Biochemist: The target is a bacterial ABM domain-containing protein, and the binder is a nanobody.

Target sequence: MDHVLIIHSVRDYAAWKQVFDEAAALRRRAGELSYQLLRDEHDANRVVHFSRWTSLAEARAFFESPGLEEIRRRAGVEAPEFNYLHGLEQGTL

Starting nanobody: EVQLVESGGGLVQPGGSLRLSCAASGFTFDELGMSWVRQAPGKGLEWVAVIGPMGTITDYVDSVKGRFTISRDNAKKSLYLQMNSLRAEDTAVYYCARTDYLVPPTDLEGLVRGQGTLVTVSS

Backbone model:
């Protein structure tokens, strides 16, 4: 199952979260199936968005679009890192 | 089939107000952003305002900031533009348009839009 791992700093989490929630319908239409939001243990503004997608091609087209780049800028995202990942294994211990 | 039908245009004096409405059908209204664009007589299209699918994120062209308010009612599948303190330069045909993004669209001619409603601001 394909996943995207996005790690970035946000200037203001509450303001960023509002934009993140506003874009949820757009992400679902583009192929995002589910997500987890996580944050760095020591830096509350270093946010991780780990998501499952229908395909990496669709995810790349969505996240690398010029429109979404502008949305990230307005939401206060800094230094975003995008990792497009194929699944190897999922388990429970 | 996608349909967007604008209404509420008319003749108004400078400083006056109008409220434009747009009825949408034929697509999932609450999953898309919406925009107002306008075309002054003899001019090209100009983007005016954009609103996100939930109605919480908005943006405006600088010339209308503080005077115009974009809003939407997803239950009624309707988009609105409240226009206050109107000026002669606001005279245009106003179009309701849909967009896939939360930011001003870059290809105004390619937007899916209605037939428009005429706003004339004149003394």
């Amino acid at each position: 199952m394909d996943h995207v791992l996005i790690i970035h700093s946000v200037r203001d989490y509450a303001a960023w979260k509002q934009v993140f929630d506003e874009a949820a319908a757009l992400r679902r239409r583009a192929g995002e199936l589910s997500y987890q939001l996580l944050r760095d243990e020591h830096d509350a503004n270093r946010v991780v968005h780990f998501s499952r997608w229908t395909s990496l091609a669709e995810a790349r087209a969505f996240f690398e679009s010029p429109g979404l780049e502008e949305i990230r800028r307005r939401a206060g995202v800094e230094a975003p890192e995008f990792n497009y990942l194929h699944g190897l294994e999922q388990g429970t211990l | 089939e996608v349909q967007l039908v604008e209404s509420g245009g008319g003749l108004v004096q400078p400083g006056g107000s109008l409220r434009l409405s747009c009825a949408a059908s034929g697509f999932t209204f609450d999953e898309l952003g919406m925009s107002w664009v306008r075309q002054a007589p003899g001019k090209g299209l100009e983007w005016v305002a954009v609103i996100g699918p939930m109605g919480t994120i908005t943006d405006y062209v600088d010339s209308v900031k503080g005077r115009f308010t974009i809003s939407r009612d997803n239950a009624k599948k309707s988009l609105y533009l409240q226009m206050n303190s109107l000026r002669a330069e606001d005279t245009a045909v106003y179009y309701c348009a849909r967009t896939d993004y939360l930011v001003p669209p870059t290809d105004l001619e390619g937007l899916v839009r209605g037939q428009g409603t005429l706003v004339t601001v004149s003394s």

Where do they meet?

Structural biologist: Mainly on two helical stretches of the target, Q18 to R29 and G67 to R74. These offer hydrophobic V19, L26 and I71, acidic E22, and basic R28, R29 and R74. Every structure and binding outcome here comes from computation rather than experiment.

Biochemist: Each mutant is built on, and compared with, the best design so far, which we call the reference. What does the nanobody replacement I57Y do?

Structural biologist: The modelled interaction stays about the same. In CDR2, isoleucine rests against target V19 and E22. Tyrosine keeps E22 and trades V19 for I71 and R74, apparently an even exchange.

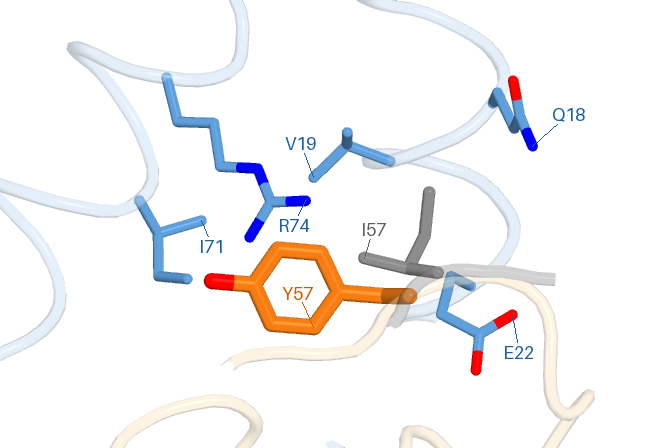
I57Y near target V19, E22, I71 and R74, with the old side chain gray, the new one orange and target residues blue. Only one of the repeated predictions is pictured each time, with dashes for its possible hydrogen bonds; the text goes by what most predictions agree on, which may be fewer bonds.

Biochemist: And I57A?

Structural biologist: That weakens the modelled interaction. The mutant's placement is uncertain, but alanine is probably too short to cover target V19 and E22 as isoleucine does.

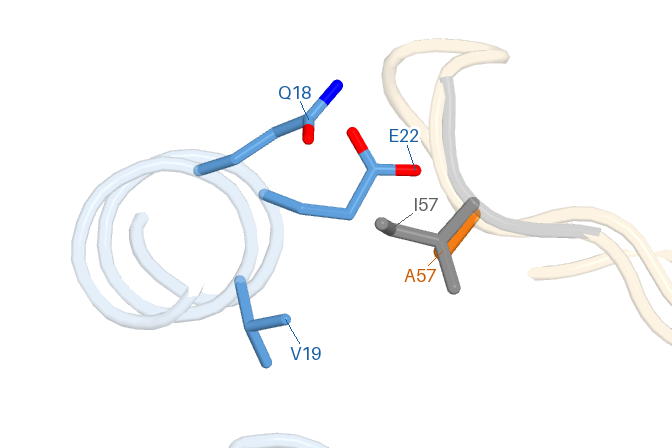
I57A laid onto the reference pose, beside target Q18, V19 and E22.

Biochemist: What about T56H, next door?

Structural biologist: Predicted strength hardly changes. Threonine hydrogen-bonds to target E22. Histidine has a backbone hydrogen bond with that residue and leans on Q18, which may compensate.

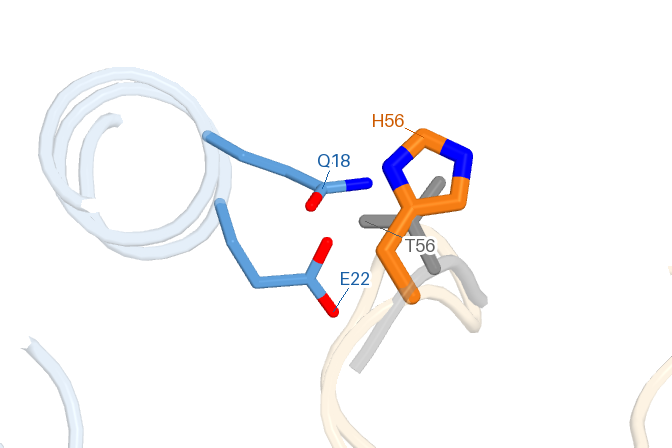
T56H with target Q18 and E22.

Biochemist: How does D59S fare, also in CDR2?

Structural biologist: The modelled interaction gets weaker. Aspartate forms a salt bridge with target R74, which neutral serine cannot do. That is the likely cause, although the mutant has no reliable pose.

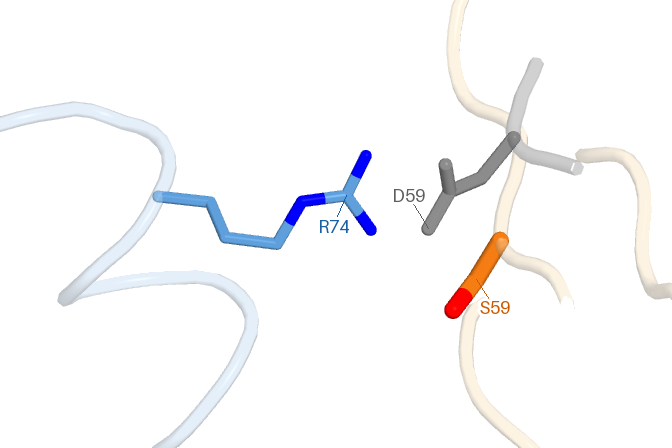
D59S with target R74.

Biochemist: What happens with L32Y in CDR1?

Structural biologist: The modelled interaction gets stronger, and this mutant becomes the reference. Both side chains lie against target R29, but a flat aromatic ring may suit arginine's charged group better. Binder E31 also gains a backbone hydrogen bond with R29.

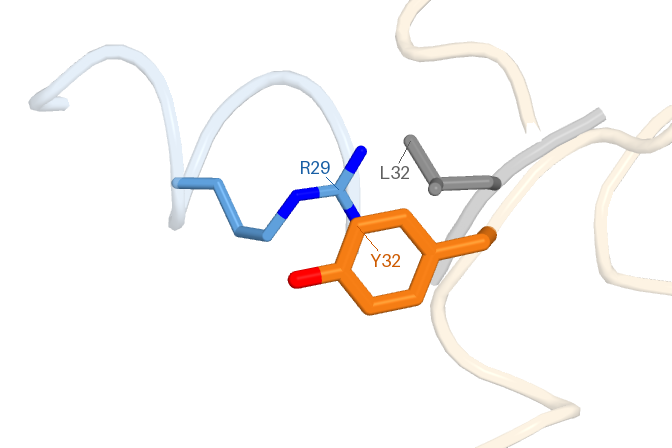
L32Y with target R29.

Biochemist: And T56N on that background?

Structural biologist: The modelled interaction holds roughly level. Like histidine, asparagine touches target Q18 and has a backbone hydrogen bond with E22 in place of threonine's bond. The position seems to accept several polar residues.

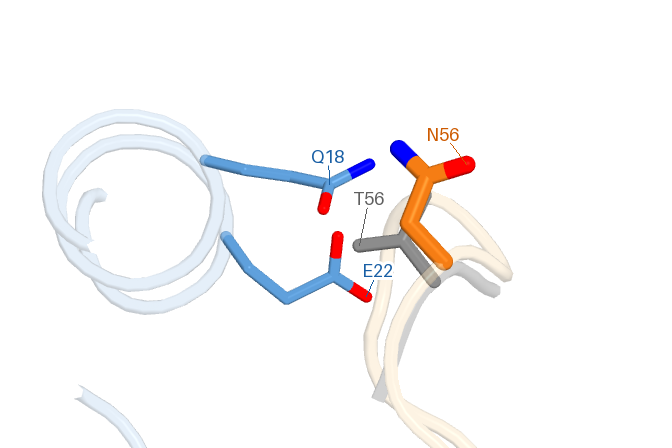
T56N beside target Q18 and E22.

Biochemist: What about I57L with D100I in CDR3?

Structural biologist: Together they weaken the modelled interaction. Isoleucine cannot keep aspartate's salt bridge to target R29, and leucine may fit differently against V19 and E22. The new contacts are uncertain, and neither replacement can be singled out.

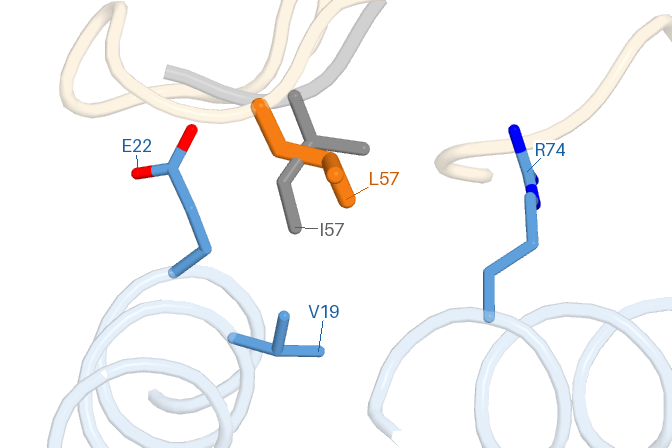
I57L near target V19, E22 and R74.

Biochemist: P53E with I57V?

Structural biologist: The modelled interaction is far weaker, with no dependable pose. The CDR2 proline sits against target E22 and L26, so glutamate could bring like charges together while loosening the loop. Valine also shortens the side chain that reaches target V19.

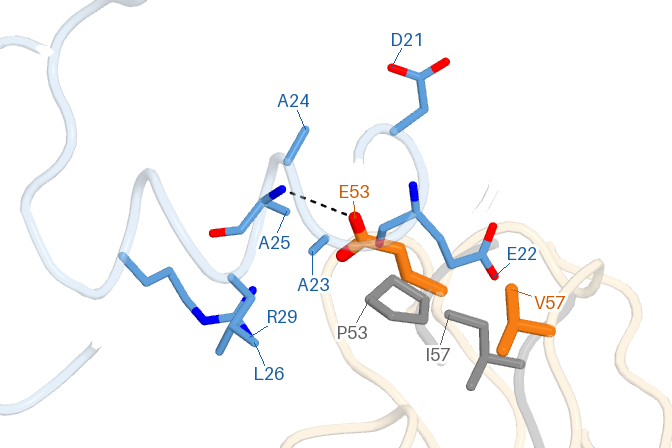
P53E and I57V with target D21 through L26 and R29.

Biochemist: How about G52D with Y101I?

Structural biologist: Predicted binding weakens sharply. Binder G52 only grazes target E22, and binder Y101 only grazes L26 and S65, so lost contacts explain little. Aspartate might crowd or repel E22, but this mutant cannot be placed with confidence.

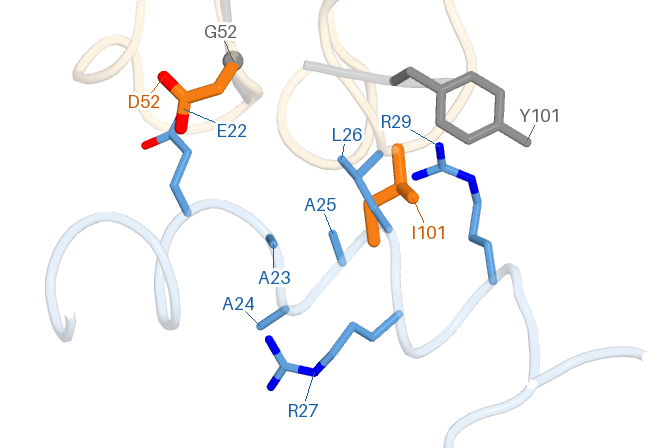
G52D and Y101I laid onto the reference pose, near target E22 through R27 and R29.

Biochemist: And Y32E with L102Y?

Structural biologist: They give a weaker modelled interaction. The ring against target R29 disappears, while a hydroxyl arrives where the CDR3 leucine nestles among target E22, A23, L26 and I71. Either could be costly, and the new geometry is unclear.

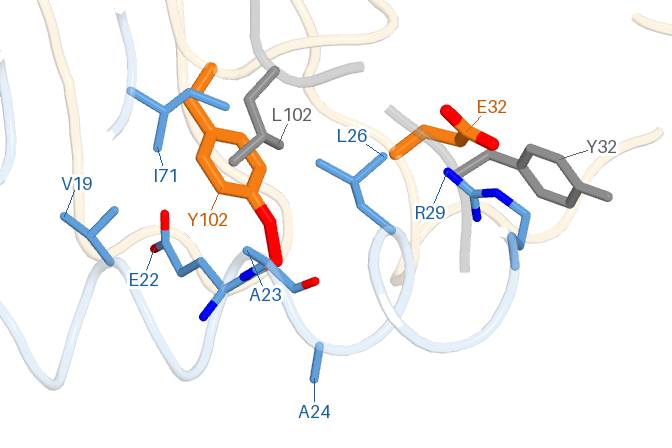
Y32E and L102Y with target V19, E22, A23, L26, R29 and I71.

Biochemist: What does Y32F do alone?

Structural biologist: It leaves the modelled interaction about as strong. Phenylalanine still lies against target R29, suggesting that the ring matters more than the hydroxyl. Binder P53 and V103 lose contact with target L26 and I71, respectively, at little apparent cost. The reference keeps tyrosine.

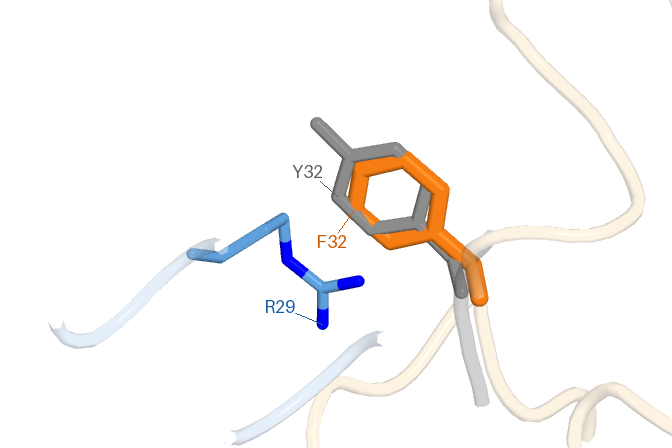
Y32F beside target R29.

Biochemist: P53H together with D100N?

Structural biologist: The modelled interaction becomes much weaker. Histidine may be too bulky for proline's place against target E22 and L26, and asparagine lacks the charge to pair with R29. Without a trustworthy pose, both remain inferences.

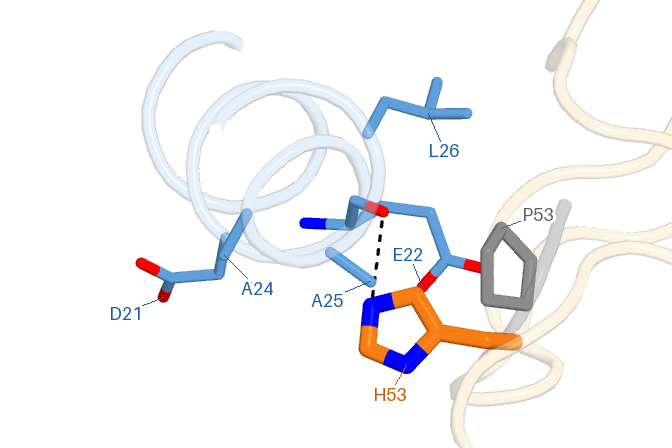
P53H near target D21, E22, A24, A25 and L26.

Biochemist: What about T56S with L102F?

Structural biologist: The modelled interaction gets far stronger, so both join L32Y in the reference. Phenylalanine keeps leucine's contacts with target E22, A23, L26 and I71 and adds V19, plausibly filling this mostly hydrophobic patch better. Serine retains the hydrogen bond to target E22 and adds backbone bonds with Q18 and E22.

Elsewhere, binder I57 gains a backbone bond with target E22, and binder E31 and P53 settle against target R29 and A25, respectively, while binder V103 leaves G67. Neither replacement appears alone, so the credit belongs to the pair.

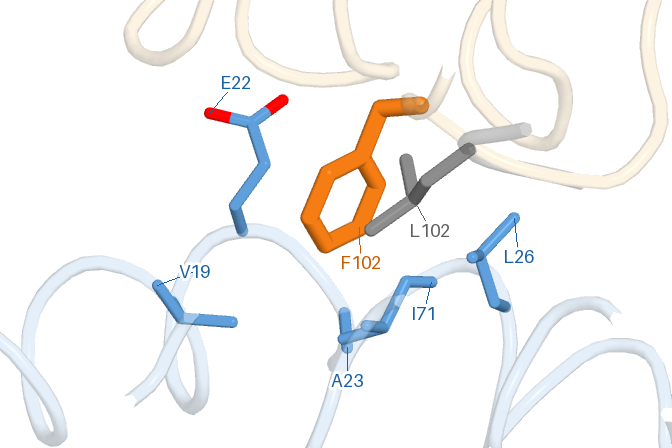
L102F among target V19, E22, A23, L26 and I71.

Biochemist: How does D100G compare?

Structural biologist: Its modelled interaction is far weaker. Aspartate has a salt bridge and a backbone hydrogen bond with target R29, whereas glycine merely brushes L26 and R29. A new contact between binder Y101 and target L26 does not make up the difference.

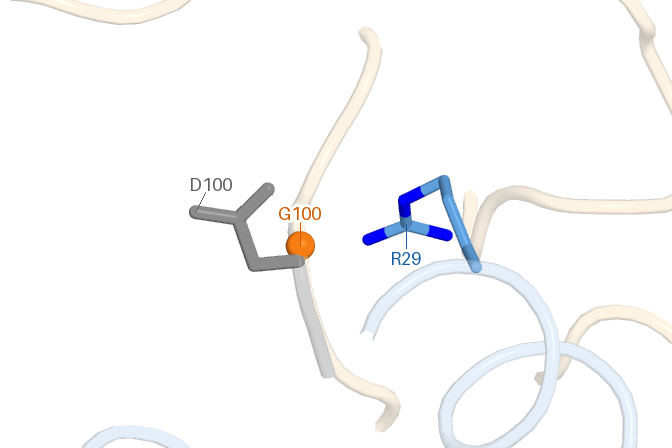
D100G with target R29.

Biochemist: And D100P?

Structural biologist: Predicted strength is essentially unchanged, and the reference keeps aspartate. Proline also gives up both bonds and only skims target L26 and R29, while binder Y101 gains contact with target L68. So the missing salt bridge cannot alone explain glycine's result. Perhaps aspartate steadies the loop through bonding and proline through rigidity, while glycine does neither.

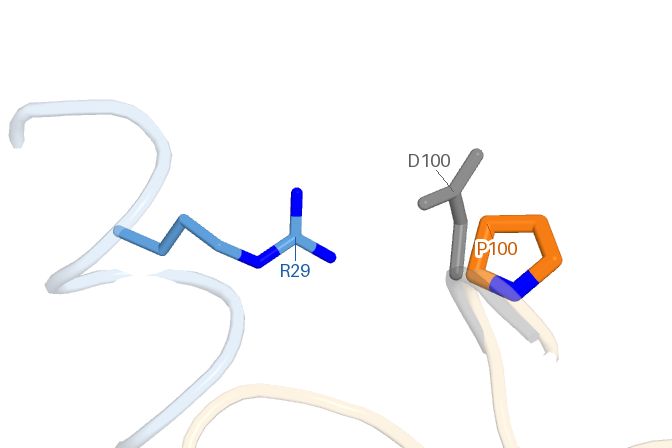
D100P with target R29.

Biochemist: What comes of D30N with Y32E, both in CDR1?

Structural biologist: A much weaker modelled interaction. Binder D30 scarcely reaches target A25 and R28, and asparagine makes no consistent contact. Glutamate does form a salt bridge with target R29, but the ring is gone. Binder E31 also stops resting on R29, and binder P53 leaves target A25 and L26. Those losses may outweigh the bridge and the packing gained elsewhere.

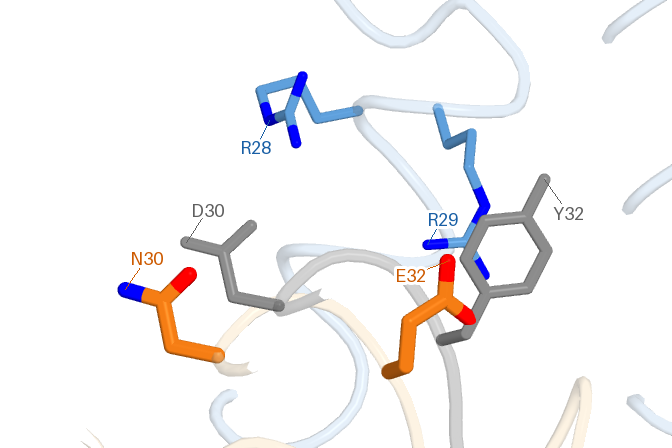
D30N and Y32E near target R28 and R29.

Biochemist: E31D with F102T?

Structural biologist: The modelled interaction weakens greatly. Aspartate preserves glutamate's salt bridge to target R28 and backbone bond with R29, though its packing shifts from R29 to A25. Threonine hardly reaches target E22 and I71, vacating the patch that phenylalanine covers. That looks the likelier cause, but the effects are not separated.

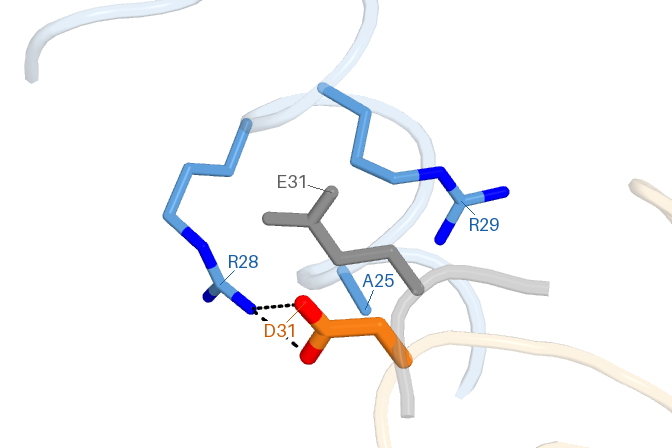
E31D with target A25, R28 and R29.

Biochemist: And Y32R with Y101W?

Structural biologist: Here the modelled interaction is far weaker. Arginine still lies against target R29, but puts positive charges close together. Binder Y101 hydrogen-bonds to target S65 and touches G67 and I71; tryptophan loses that bond while spreading onto L26, F62 and L68. Binder P53 also leaves target E22 and A25. Repulsion, a shifted fit or both may be responsible.

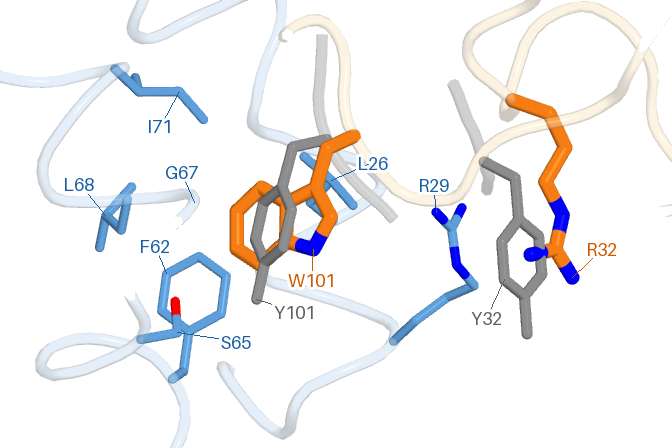
Y32R and Y101W with target L26, R29, F62, S65, G67, L68 and I71.

Biochemist: Which design ranks highest overall?

Structural biologist: The one carrying L32Y, T56S and L102F. Its modelled interaction is far stronger than the starting nanobody's, and its interface is predicted with confidence.

Its sequence: EVQLVESGGGLVQPGGSLRLSCAASGFTFDEYGMSWVRQAPGKGLEWVAVIGPMGSITDYVDSVKGRFTISRDNAKKSLYLQMNSLRAEDTAVYYCARTDYFVPPTDLEGLVRGQGTLVTVSS

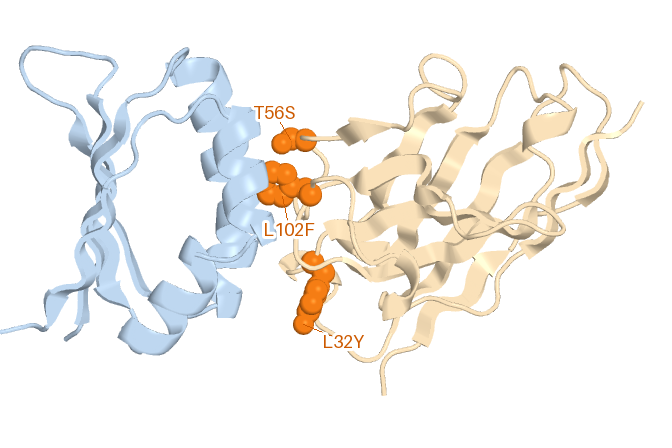
The whole complex, with the target pale blue, the binder pale orange and the L32Y, T56S and L102F side chains as orange spheres.

Biochemist: So what does this target want from a binder?

Structural biologist: The predictions favor an aromatic ring at binder position 32 against target R29, and acidic residues at 31 and 59 facing target R28 and R74. Around target E22, they favor CDR2 backbone hydrogen bonds, proline at 53 and a sizeable side chain such as isoleucine or tyrosine at 57. Small, polar serine at 56 does well in combination with phenylalanine at 102, which spans target V19, A23, L26 and I71. Position 100 accepts aspartate or proline, while binder Y101 and V103 cover the helix around target I71.

They argue against alanine at 57, serine at 59 and glycine at 100. Judging only from paired replacements, they also disfavor charge at 32, aspartate at 52, glutamate or histidine at 53, and threonine or tyrosine at 102.